# A nanobody against a putative Se/S carrier protein from Clostridium

The surface this nanobody covered had two parts, an exposed loop and a set of strands. They belong to a putative Se/S carrier protein-like domain-containing protein from Clostridium, and the sequence may represent just one domain.

Target: MKKSSGEYLMVFPCYSKAMLIYNKLMEKGCKVNFISTPCEITLGCSYSIRFNEENFEIVKSELKINNIKAKSVYKIVLQDNKEAYQLIKG

Starting nanobody: QVQLQESGGGLVQPGGSLRLSCAASGLISRINITGWFRQAPGKEREFVAMILSTGGRTDYADSVKGRFTISRDNGKNTVYLQMDSLKPEDTAVYYCAAAELITSRYRDASAYDSWGQGTQVTVSS

Numbering runs sequentially along each chain, without an antibody scheme. Initially, the binder's CDR2 lay against the target loop from Cys39 to Leu43, CDR3 reached both that loop and the strand around Tyr85, and CDR1 and CDR2 met at target Leu87. All structures and effects on binding were computed, and none has been tested experimentally.

1. The first candidate combined T54I, I102F and S104N. Binder Thr54 had rested on target Leu87, and Ser104 had grazed Glu40. Ile102 had packed against Glu40 and Ile41, its backbone hydrogen-bonded to Tyr85. The candidate ranked far lower, with no reliable pose. All three replacements were larger, so crowding was one possible cause.

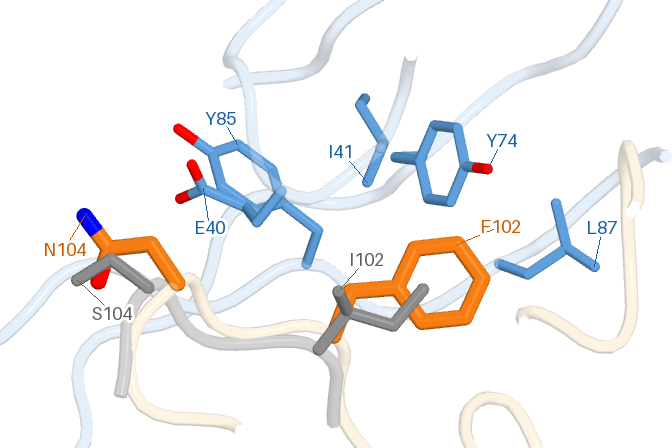
I102F and S104N overlaid on the earlier pose near target Glu40, Ile41 and Tyr85, with old side chains gray, new ones orange and target residues blue. Each close-up shows one of several predicted models, with close polar atoms joined by dashes; a bond that most other predictions lack is treated as absent in the text.

2. S53N changed a CDR2 serine that just brushed target Leu87. This candidate was inferior by the score, and its placement was uncertain. A larger polar group may have suited the leucine's neighborhood poorly.

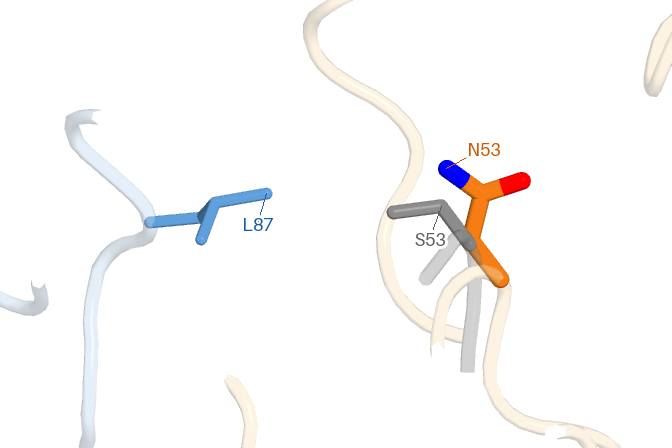
S53N beside target Leu87.

3. A109P and A111R replaced two CDR3 alanines that had no lasting target contact. The pair was predicted to be tolerated, without gain, and was not kept. Arg111 formed a salt bridge with target Asp80 and Ile102 reached Tyr74, but Thr103 left Ala84 and Tyr106 left Glu40. Gains and losses may have cancelled.

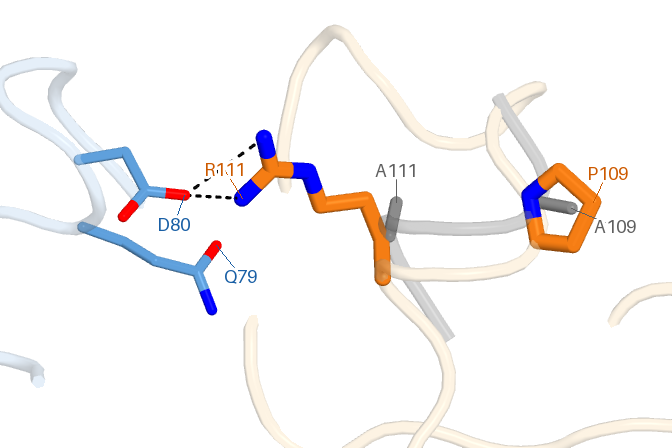
A111R and A109P, with target Gln79 and Asp80.

4. Next came N32H and S104T. In CDR1, Asn32 had leaned on target Leu87, while Ser104 lay at the edge of Glu40. The candidate came out far behind in the prediction. No dependable pose emerged to show whether the ring or the added methyl group was responsible.

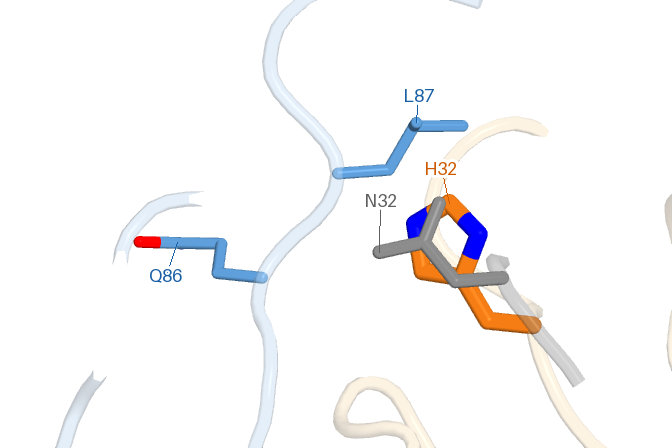
N32H near target Gln86 and Leu87.

5. R57I was paired with Y106H. Binder Arg57 had stretched along target residues Glu40 to Leu43 and hydrogen-bonded to the Cys39 backbone; Tyr106 had packed on Glu40. The modelled interface deteriorated sharply, leaving no trustworthy arrangement. Isoleucine lacks arginine's reach and side-chain hydrogen bonding, which plausibly contributed.

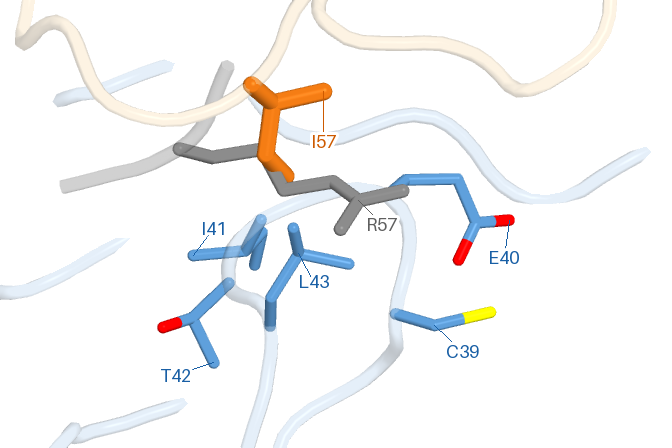
R57I at the target loop from Cys39 to Leu43.

6. M50G, L52Q and R57K all fell in CDR2. Met50 had made no steady contact, Leu52 had covered target Ile41, and Arg57 had followed the loop. The trio ranked far lower and could not be placed confidently. Keeping a positive charge at 57 was insufficient here, though making Ile41's partner polar could also have hurt.

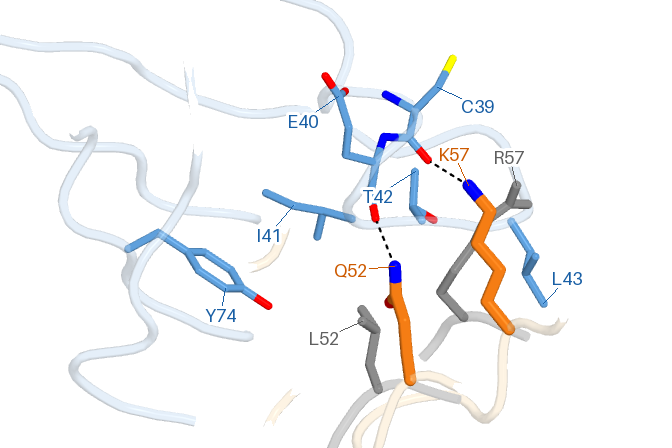
R57K and L52Q, with target Cys39 to Leu43 and Tyr74.

7. R57G and I102Y altered two binder residues that had both touched target Glu40 and Ile41. The combination was predicted to be severely damaging, and the pose was unresolved. Removing one side chain while enlarging the other may have spoiled the fit around that loop.

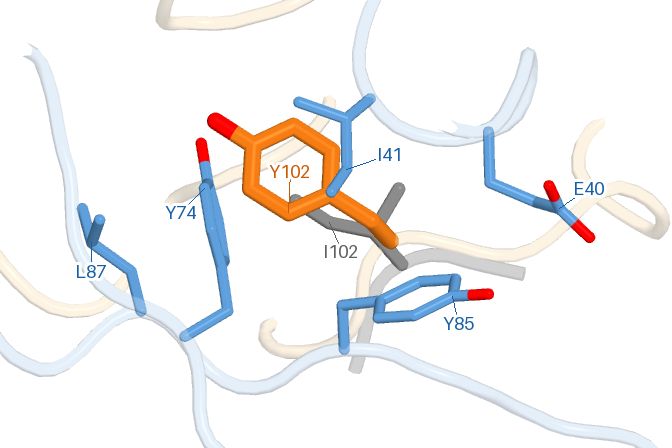
I102Y among target Glu40, Ile41, Tyr74, Tyr85 and Leu87.

8. This candidate carried L52K, E100Q and L101M. Binder Leu52 had contacted target Ile41, Glu100 had hydrogen-bonded to Gln86, and Leu101 had nestled among Val77, Gln79, Ala84 and Gln86. It was markedly inferior by the score, with no convincing pose. A charge beside hydrophobic Ile41 was one suspect, and the more flexible methionine another.

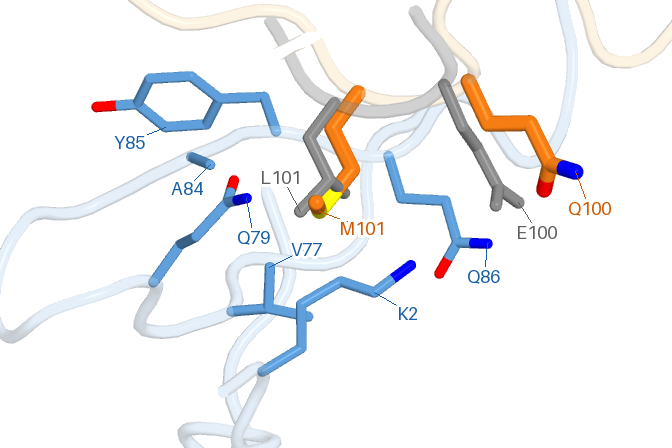
L101M and E100Q near target Val77, Gln79, Ala84 and Gln86.

9. R57A shortened the arginine lying along the target loop, and S104T enlarged the serine skimming target Glu40. The candidate fell far behind in the prediction and had no settled placement. Losing the arginine's contacts seemed a likely cause, but S104T had appeared in an earlier setback too.

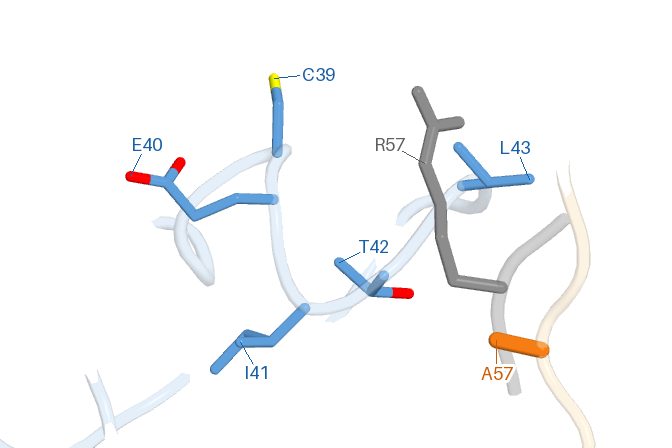
R57A facing target Cys39 to Leu43.

10. N32D put a charge where the binder met target Leu87, while I102A trimmed the side chain against Glu40 and Ile41. Together they ranked far lower, without a credible pose. Either an acid near a hydrophobic residue or the lost packing could have explained it.

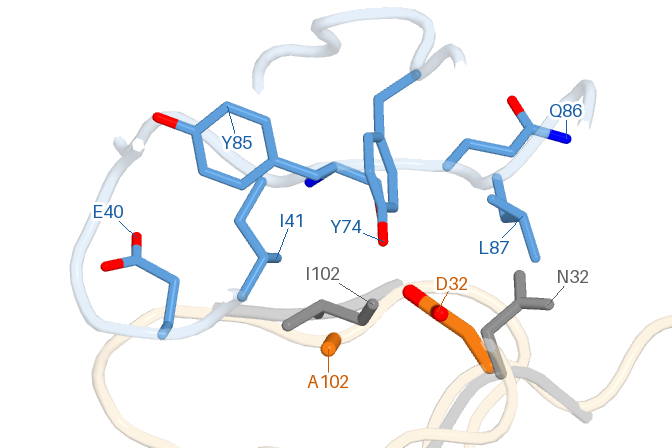
I102A and N32D overlaid on the earlier pose, with target Glu40, Ile41, Tyr85 and Leu87.

11. G56S, R57Y and R105L came together. Binder Gly56 had skimmed target Ile41 to Leu43, Arg57 had bonded to Cys39, and Arg105 had sat against the like-charged Lys82. The modelled interface deteriorated greatly, and its geometry was uncertain. Any relief of charge repulsion may have been outweighed by losing Arg57.

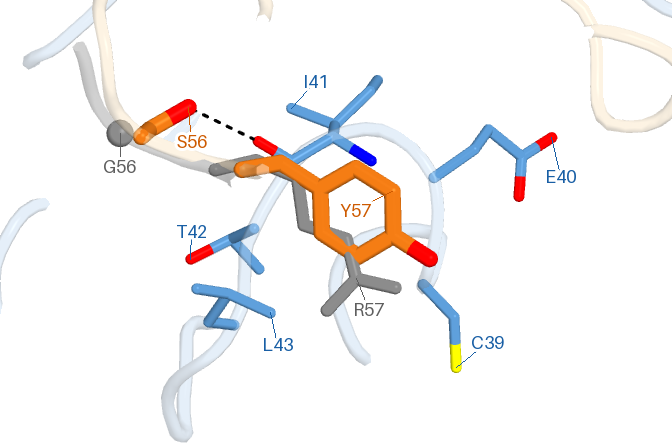
R57Y and G56S along target Cys39 to Leu43.

12. N32S shortened the binder residue resting on target Leu87, and A111N changed one with no stable contact. This candidate came out far ahead in the prediction and became the best design so far. Ser32 hydrogen-bonded to the Leu87 backbone, while Asn111 stayed unengaged. Ile102 gained Tyr74, and packing was lost between Glu100 and Gln86, Thr103 and Ala84, and Arg105 and Lys82. A short hydroxyl side chain reaching the backbone was the likeliest explanation, although neither mutation was tried alone.

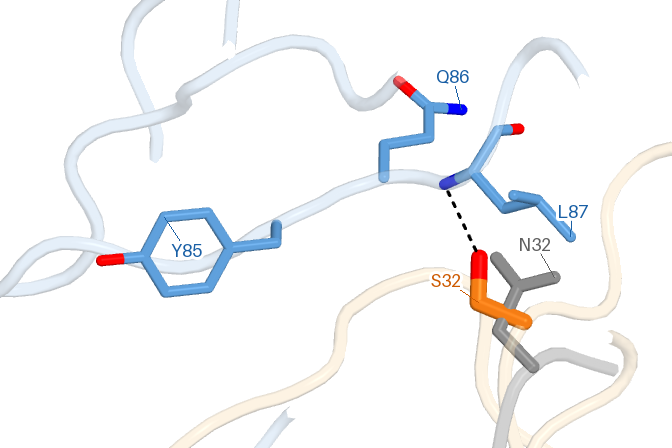
N32S beside target Tyr85, Gln86 and Leu87.

13. On that new background, S53A removed the hydroxyl from the serine bordering target Leu87. It was superior by the score and was carried forward. Ala53 still touched Leu87 only lightly, so contacts did not explain the gain. Given the asparagine result, a small nonpolar residue may simply have fitted this spot more comfortably.

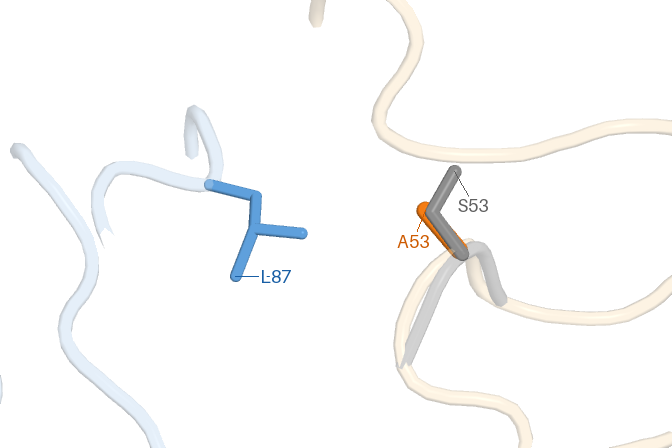
S53A next to target Leu87.

14. The next mutations were A53Y, I102Y and S104A. Binder Ala53 had grazed target Leu87 and Ser104 had grazed Glu40; Ile102 had packed on Glu40 and Tyr74. The candidate ranked far below the best design so far, and its pose shifted. Tyr53 found no steady partner, Tyr102 contacted Ile41 and Tyr74 while keeping the Tyr85 backbone bond, and Ala104 bonded to Glu40 through its backbone and packed along Ile41 to Leu43. Despite further new contacts, Leu52 and Arg57 left Ile41, and Arg57 lost its Cys39 bond. The bulky rings may have displaced CDR2.

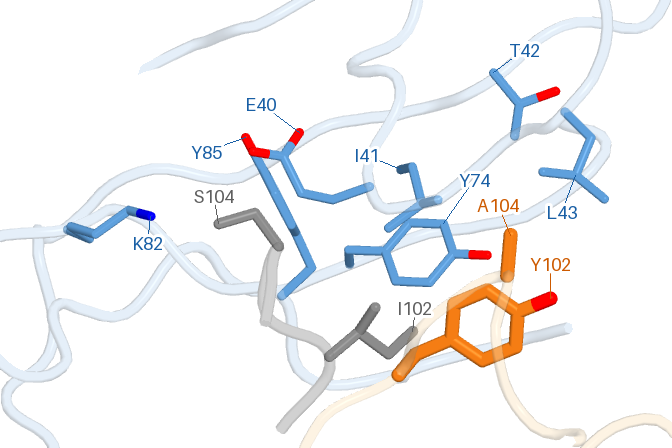
I102Y and S104A, with target Glu40 to Leu43, Tyr74 and Tyr85.

15. A53P, L101E and I102L followed. Ala53 had bordered target Leu87, Leu101 had contacted Lys2, Val77, Gln79, Ala84 and Gln86, and Ile102 had spanned Glu40 and Tyr74. The set was predicted to be highly damaging and gave no reliable pose. Placing glutamate against Val77 and Ala84 was probably costly, though proline or the altered branching at 102 could have contributed.

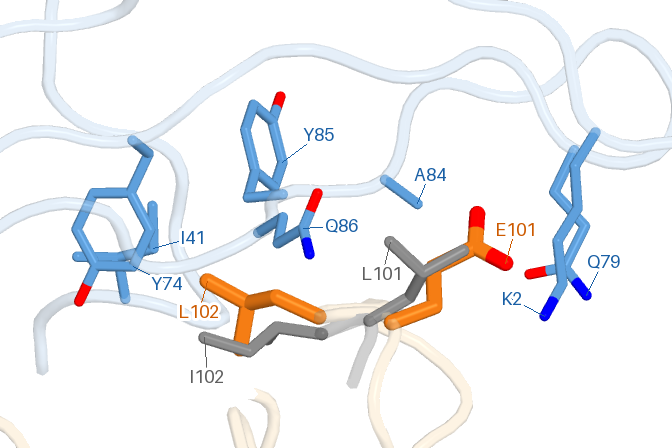
I102L and L101E overlaid on the earlier pose, with target Lys2, Tyr74, Ala84 and Gln86.

16. G56S was combined with E100A and Y106F. In the best design so far, Gly56 had no steady contact, Glu100 only brushed target Tyr85 and Gln86, and Tyr106 packed on Glu40. The modelled interface improved, and all three were kept. Ser56 hydrogen-bonded to the Ile41 backbone, Ala100 remained peripheral, and Ser104 packed on Glu40 as Phe106 withdrew. The new bond may have helped, with Arg57 present this time, but the credit could not be divided.

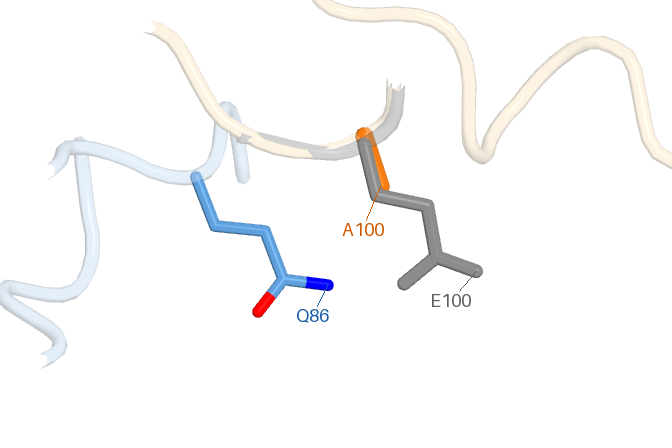
E100A beside target Gln86.

That candidate was the best overall, carrying N32S, S53A, G56S, E100A, Y106F and A111N. It ranked far above the start, with a confidently predicted interface.

Final nanobody: QVQLQESGGGLVQPGGSLRLSCAASGLISRISITGWFRQAPGKEREFVAMILATGSRTDYADSVKGRFTISRDNGKNTVYLQMDSLKPEDTAVYYCAAAALITSRFRDASNYDSWGQGTQVTVSS

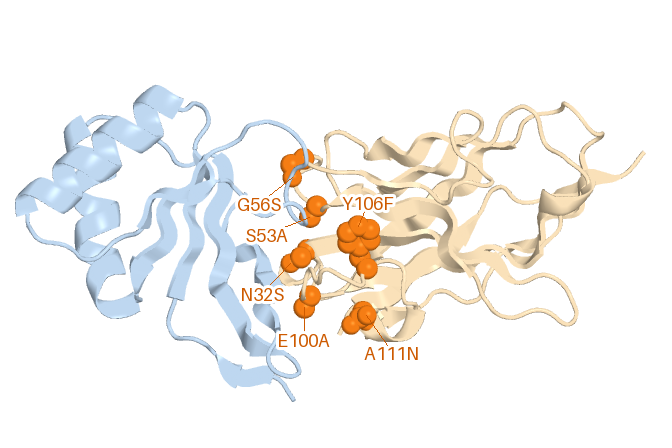
The final complex, with the target pale blue, the binder pale orange and side chains that differ from the start as orange spheres.

For this target, the predictions favored hydrogen bonds to exposed backbone, supported by compact hydrophobic packing. Along the target loop, that meant a long Arg57 reaching Cys39, a small Ser56 bonding to Ile41, and a nonpolar Leu52 covering Ile41. On the strands, it meant Leu101 against Val77 and Ala84, and Ile102 packing between Glu40 and Tyr74 with its backbone bonded to Tyr85. Around target Leu87, they favored small residues: Ser32 for the backbone bond, with Ala53 and Thr54 alongside.

They argued against replacing Arg57 or Ile102, putting polar or charged groups at 52 or 101, and adding bulk at 32 or 53, although most of that evidence came from combined mutations. A peripheral salt bridge to target Asp80 came with no net predicted benefit.